# Substitutions in a minibinder for 2-C-methyl-D-erythritol 2,4-cyclodiphosphate synthase

The target is bacterial 2-C-methyl-D-erythritol 2,4-cyclodiphosphate synthase.

Target sequence: MNIRVGEGWDTHALVEGRPLMLGGVQIPHDKGLLGHSDADVLLHAITDALLGAAGLGDIGQHFPDTDATYKGANSVVLLKKAYDHVKQLGWHLGNVDCTIVAQAPKLSPHRSDIRSSIAKALGVPESHVNVKAKTAEKMGPVGEGLSMEARAVVLIHKS

Starting binder: NLLNGGSPEDRARLRALYAERDVPEEKLIAVMSQIRATMRALMAAGGNSPADKRRLQQLYQRLRELLAEHHKVMKKIKPVQKRIRAAMAAQ

Every structure and outcome here comes from computational prediction, not from an assay.

## A30P and H70R

Combining A30P in the binder's first helix with H70R in its second is predicted to be highly damaging. A30 has no stable partner and H70 rests against target E16, but the variant cannot be placed on the target with confidence. Proline may disrupt the helix, or the longer arginine may fit poorly. The starting design remains the baseline.

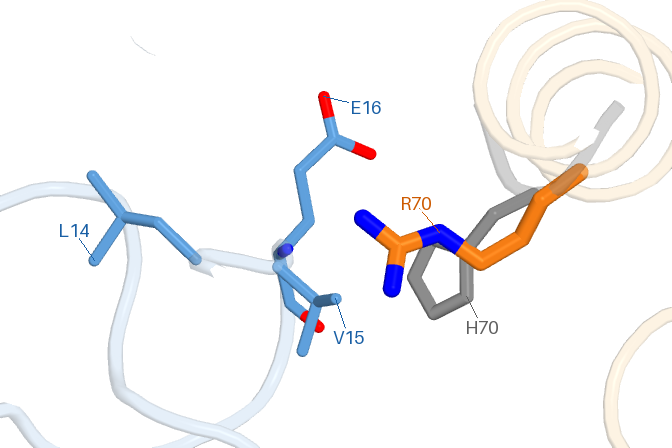
H70R overlaid on the baseline pose near target L14, V15 and E16, with the old side chain gray, the new one orange and target residues blue. The close-ups each come from a single predicted structure, whose polar contacts are dashed; the text goes by what most predictions agree on, which may be fewer bonds.

## I35T and R36P

With I35T and R36P, neighbors in the first helix, the modelled interface improves greatly. The binder shifts, and both positions leave target L34 for W9 and T11 on a target strand. Binder M32 also leaves L34, and M39 leaves target T11 and H12. Binder E25 now covers L34, while E26 hydrogen-bonds to target H36.

The benefit plausibly comes from this new seating of the helix, though neither substitution can take the credit alone. Both enter the baseline.

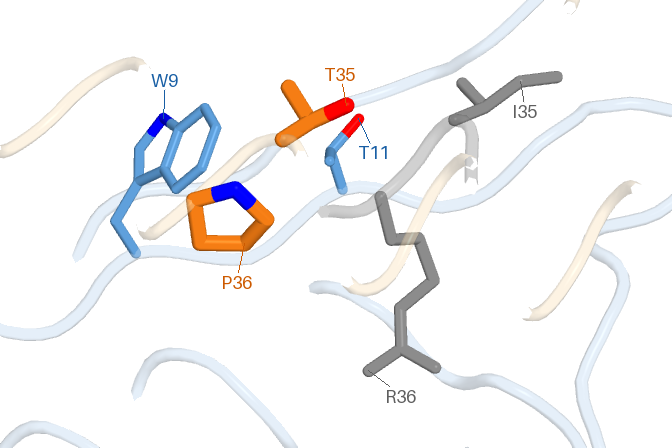
R36P and I35T beside target W9 and T11, with the earlier binder laid onto the variant's pose.

## P36K and H71R

The variant carrying P36K and H71R is expected to be a stronger binder. Like the proline, K36 lies against target W9 and T11, but it adds salt bridges to target D10 and D65 and a hydrogen bond to the T11 backbone. Lysine seems well suited here, with a carbon chain for packing and a positive tip for the two acids.

In the second helix, R71 only grazes target E16, where H71 made a hydrogen bond, and binder L63 gains contact with target L146. The contacts suggest K36 as the main contributor, without isolating it. Both substitutions carry forward.

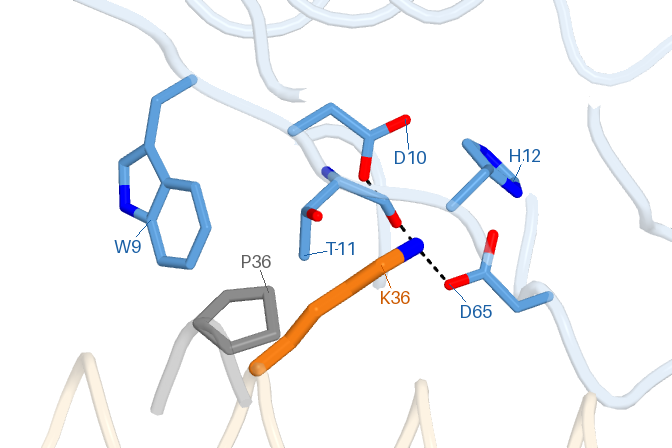
P36K with target W9, D10, T11, H12 and D65.

## S33D and M74W

S33D and M74W make the design much less likely to bind, by the model. Position 33 in the first helix loses a faint contact with target T66, while W74 in the second keeps methionine's partner, target E16. The binder moves, however, breaking the links from its E26, K36 and K78 to target H36, D65 and E16, respectively. The bulky tryptophan may be hard to fit in the baseline pose.

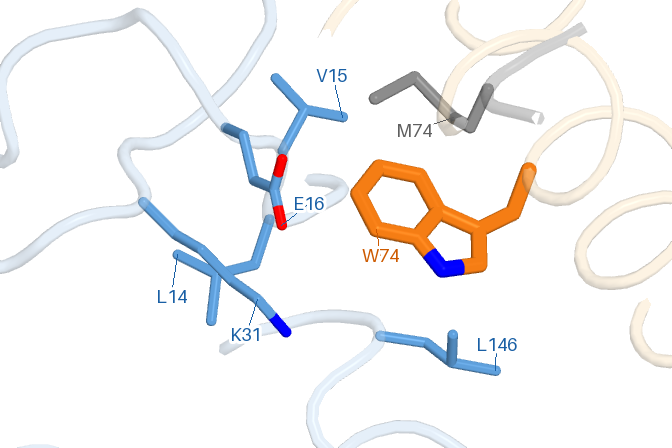
M74W near target L14, V15, E16, K31 and L146, with the baseline laid onto the variant's pose.

## Y60M and H70N

Two second-helix substitutions, Y60M and H70N, are predicted to be tolerated. Y60 touches target P141, and the flexible methionine also reaches G140, E144 and L146. Meanwhile, H70's packing against target V15 dwindles to light contact with V15 and E16, and binder K36 loses its hydrogen bond to the target backbone. Gains and losses appear to cancel, and the baseline stays.

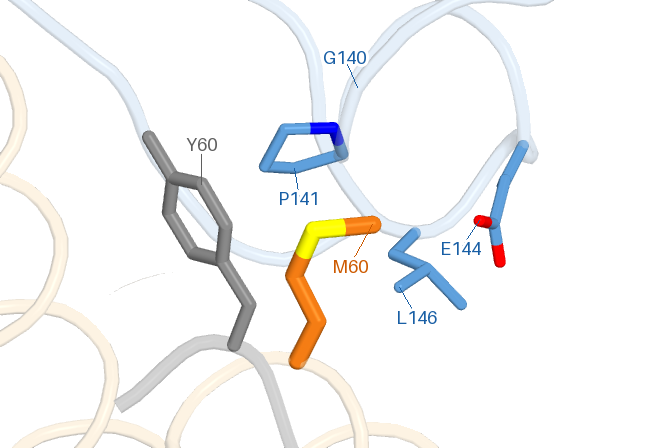
Y60M among target G140, P141, E144 and L146.

## R15A and H70R

The modelled interface deteriorates sharply with R15A and H70R. Position 15 in the first helix has no lasting target contact in either form. Position 70 leaves target V15 for A13 and L146, hydrogen-bonding to S147 and the L146 backbone. The pose shifts, and binder M32, Y60 and L63 lose their contacts with target T11, P141 and L146.

Both variants containing H70R fare badly, which suggests that its new hydrogen bonds do not repay the lost packing.

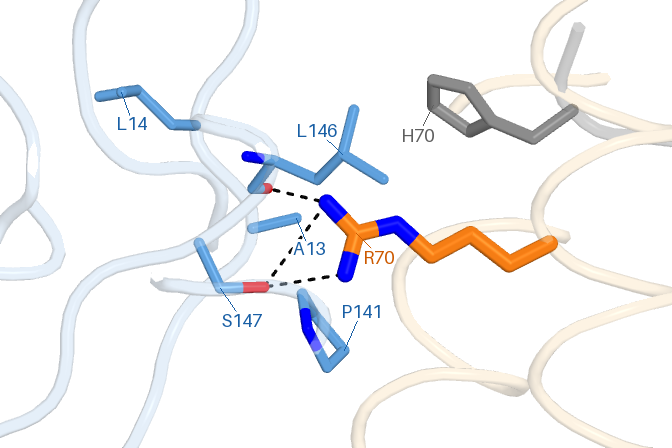
H70R with target A13, L14, P141, L146 and S147, with the baseline laid onto the variant's pose.

## R40D and L67F

Pairing R40D with L67F is expected to give a far weaker binder. In the baseline, first-helix R40 forms a salt bridge with target D48, and second-helix L67 sits against target L146. The variant has no reliable pose. Aspartate would put one negative charge near another, a plausible cause, though the larger phenylalanine could contribute too.

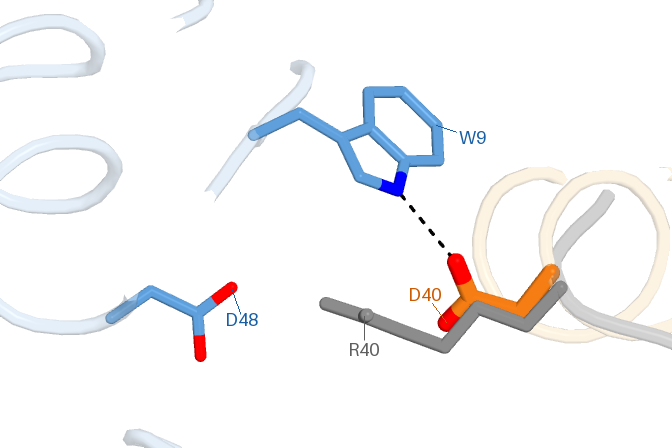
R40D with target W9 and D48.

## M32Q and K36N

M32Q and K36N, both in the first helix, are predicted to be very damaging. M32 normally lies across target T11, H12 and A13, next to K36 and its salt bridges. Both replacements end up on target L34, and binder M39 returns to target T11 and H12, much as in the starting design. Neutral amides seem poor stand-ins for a hydrophobic side chain and a positive charge.

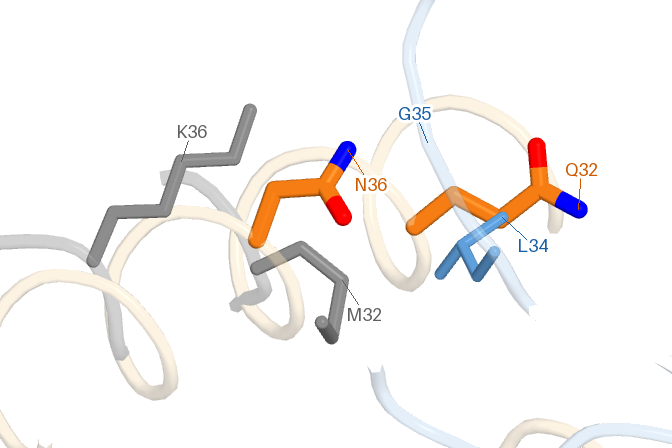
K36N and M32Q near target L34 and G35, with the baseline laid onto the variant's pose.

## M32H and R71Y

By the model, binding is far less likely with M32H and R71Y. No dependable pose emerges, so the new contacts are unknown. Because R71 only brushes target E16, suspicion falls more on position 32, where a polar ring may not follow target T11, H12 and A13 as methionine does.

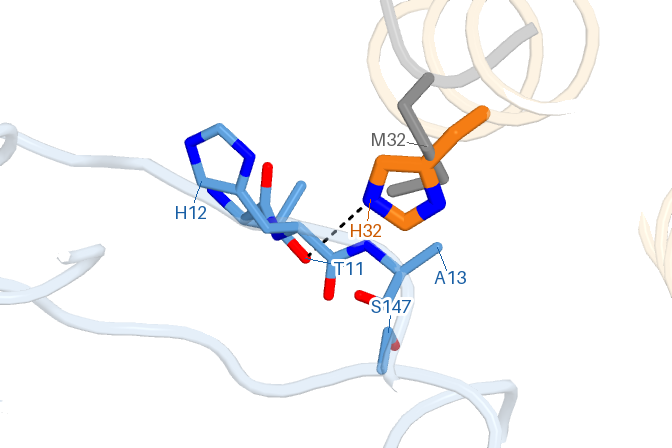
M32H with target T11, H12, A13 and S147.

## E25L and M39F

The first-helix pair E25L and M39F is predicted to be severely damaging. E25 originally contacts target L34 and M39 contacts target W9, but the variant's placement is uncertain. Leucine beside leucine and a ring beside tryptophan both look chemically reasonable, and the contacts do not explain the result.

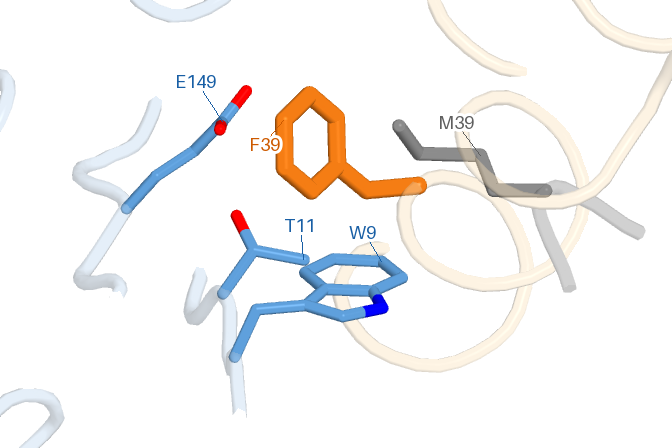
M39F overlaid on the baseline pose beside target W9, T11 and E149.

## S49D and R62T

With S49D in the binder's loop and R62T in its second helix, the modelled interface is essentially unchanged. Neither position engages the target steadily before or after, which probably explains why the changes in charge matter so little. Neither is kept.

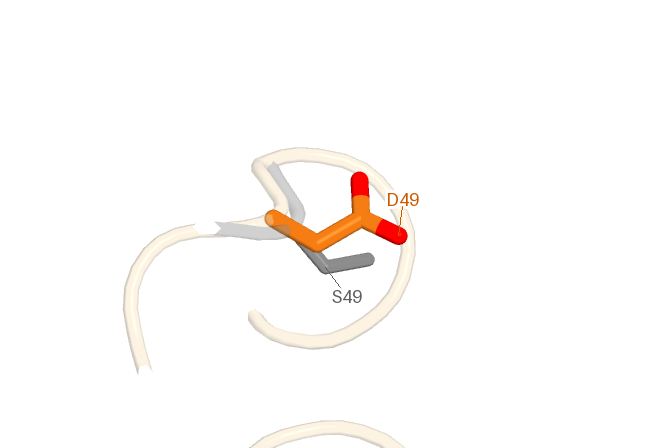
S49D, with no target residue close enough to draw.

## E25F and K36S

A much weaker binder is expected from E25F and K36S. The variant has no trustworthy pose to show whether F25 retains E25's contact with target L34. Serine, being short and neutral, cannot reproduce K36's salt bridges to target D10 and D65, which is a likely part of the problem.

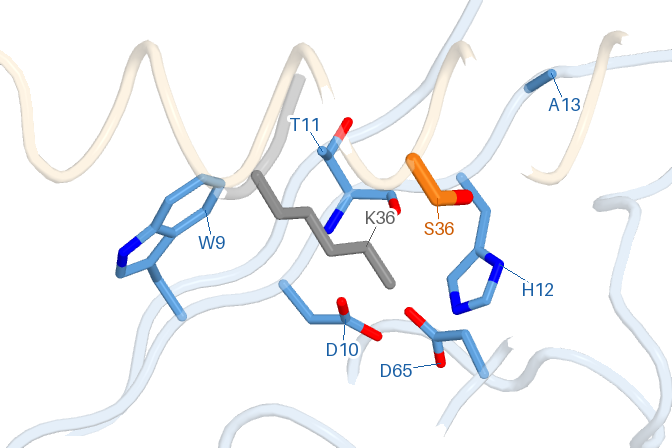
K36S overlaid on the baseline pose with target W9, D10, T11, H12, A13 and D65.

## I29S and H70Y

Under I29S and H70Y, the modelled interface deteriorates. First-helix I29 covers the target loop at L34, G35 and H36, whereas serine scarcely reaches L34. Binder E26, K36 and L63 also lose their links to target H36, D65 and L146. Since Y70 keeps histidine's contact with target V15, lost bulk at 29 is the likelier cause.

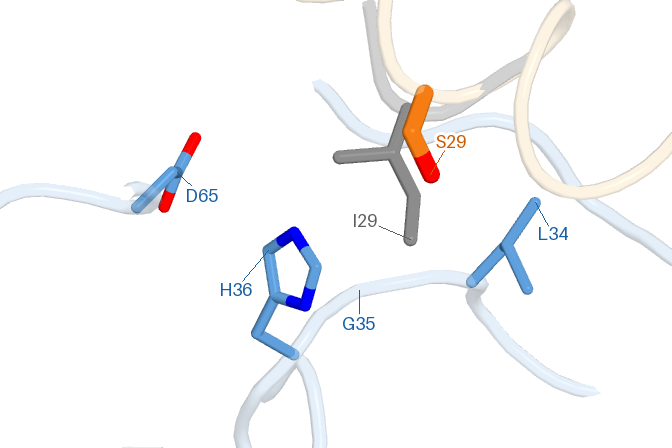
I29S beside target L34, G35, H36 and D65.

## M32E and L63F

Together, M32E and L63F are predicted to be strongly damaging. F63 keeps leucine's contact with target L146 and adds A13, but position 32 leaves target T11, H12 and A13 for L34. The first helix slips toward its starting arrangement, taking binder E25 and L28 off that leucine. The cost of burying a charge against the target strand could explain the move.

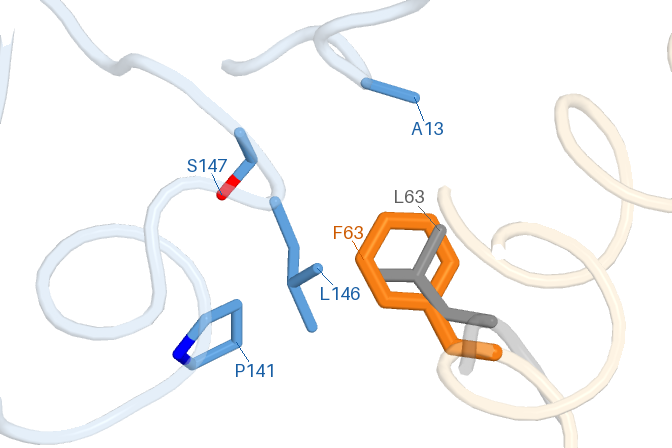
L63F with target A13, P141, L146 and S147.

## M43W and D52L

M43W and D52L leave the design about as likely to bind, by the model. First-helix W43 rests against target W9 as methionine does, and second-helix position 52 stays without a regular partner. There seems to be room for a large ring at 43, but the baseline is retained.

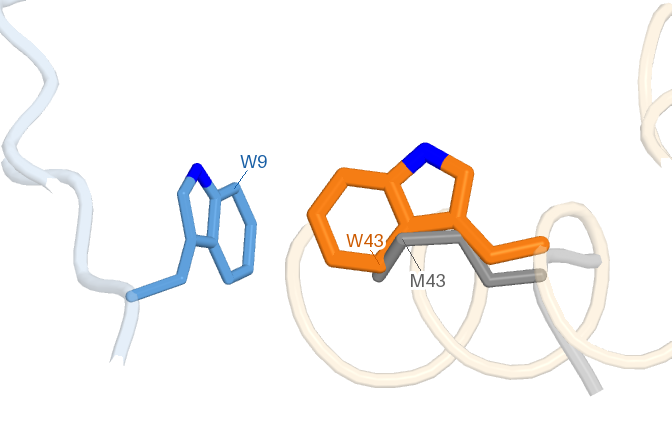
M43W beside target W9.

## K36R and M74W

When K36R accompanies M74W, the modelled interface deteriorates greatly. The pose shifts, and position 36 trades its strand contacts and salt bridges for target L34 and G35. Position 74 still touches target E16 and adds G17. M74W has now appeared in two large setbacks, strengthening the suspicion that its bulk unseats the binder.

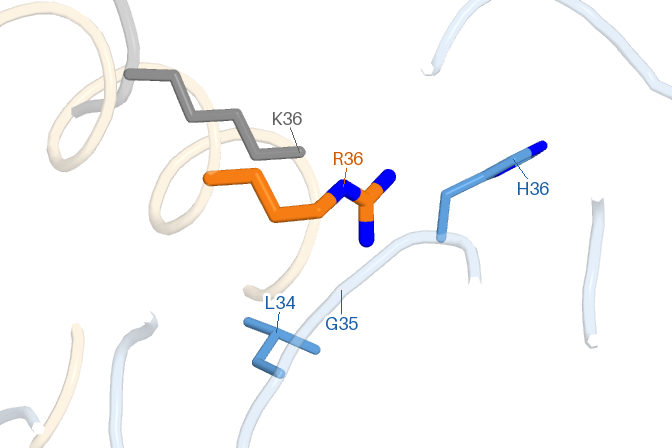
K36R near target L34, G35 and H36, with the baseline laid onto the variant's pose.

## S33D and K36R

The combination of S33D and K36R is predicted to be tolerated. D33 gives up serine's slight contact with target T66, while R36 reproduces lysine's packing, its hydrogen bond to target T11 and its salt bridges to D10 and D65.

Each substitution fares badly alongside M74W, so their tolerance together points to the tryptophan as the trouble. Arginine can evidently serve at 36, though the starting design shows that it does not guarantee this pose. The baseline keeps S33 and K36.

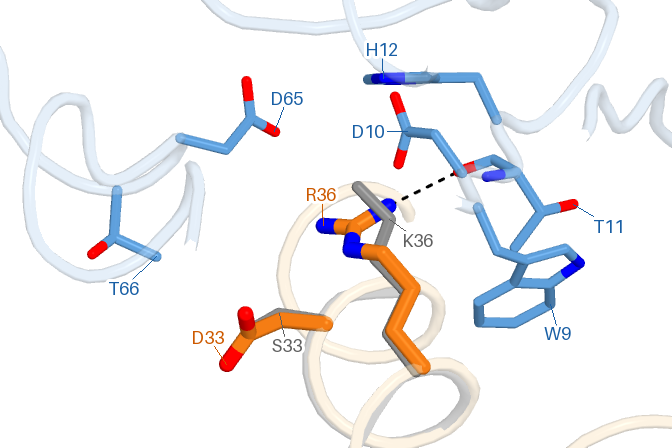
K36R and S33D with target W9, D10, T11, H12, D65 and T66.

## I29H and L67I

With I29H and L67I, expected binding strength stays about the same. H29 covers target L34, G35 and H36 as isoleucine does, and I67 keeps leucine's contact with target L146. Binder E26 loses its hydrogen bond to target H36, while binder R71 gains a salt bridge to target E16 but nears the target's positive K31. Compared with serine, histidine suggests that size matters more than hydrophobicity at 29. Neither substitution is adopted.

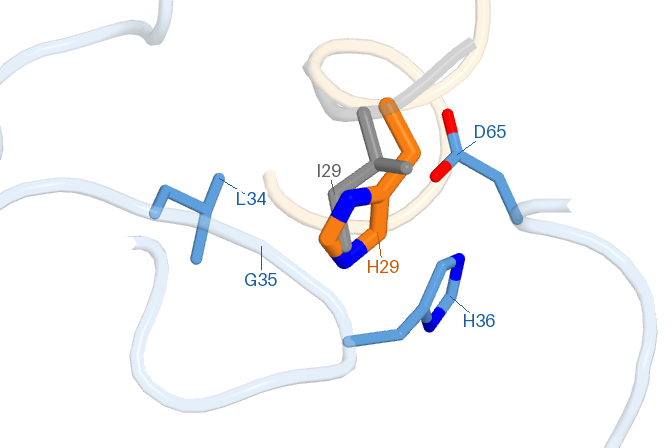
I29H beside target L34, G35, H36 and D65.

## The final design: I35T, R36K and H71R

The best design is the baseline established by P36K and H71R, which also carries I35T. Its interface is confidently predicted, and it is expected to be a far stronger binder than the start.

Final binder: NLLNGGSPEDRARLRALYAERDVPEEKLIAVMSQTKATMRALMAAGGNSPADKRRLQQLYQRLRELLAEHRKVMKKIKPVQKRIRAAMAAQ

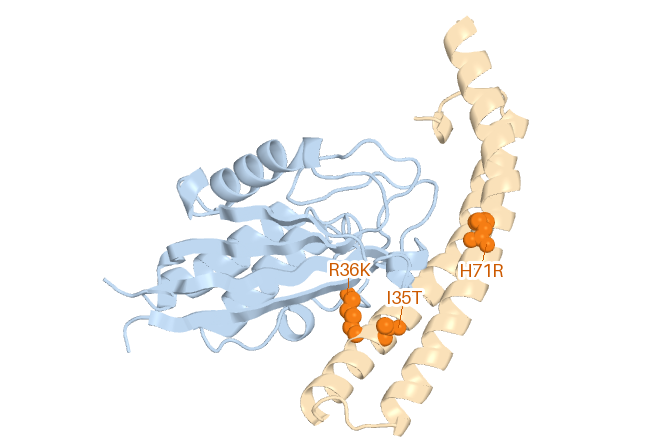
The final complex, with the target pale blue, the binder pale orange and side chains that differ from the start as orange spheres.

## What this target wants from a binder

Because the substitutions come in pairs, preferences at single positions are inferences. The predictions favor a first helix seated along the target strand from W9 to A13, with methionine at binder position 32 and a long, positive side chain at 36 to reach target D10 and D65. Binder R40 pairs with target D48, and binder M39 and M43 cover target W9, with tryptophan also tolerated at 43. Binder E25, E26, L28 and a sizeable residue at 29, isoleucine or histidine, hold the target loop from L34 to H36.

On the second helix, the predictions favor aliphatic side chains at 63 and 67 against target L146, and tyrosine or methionine at 60 against target P141. Binder R64 and K78 supply positive charges for target E144 and E16.

The changes to avoid in the binder are those that accompany predicted losses: polar or charged residues at 32, serine or asparagine at 36, serine at 29, an acid at 40, arginine at 70 and tryptophan at 74. Hydrophobic replacements at 25 and phenylalanine at 39, 63 or 67 also deserve caution. Overall, the predictions favor preserving the seating of the first helix over adding contacts that displace it.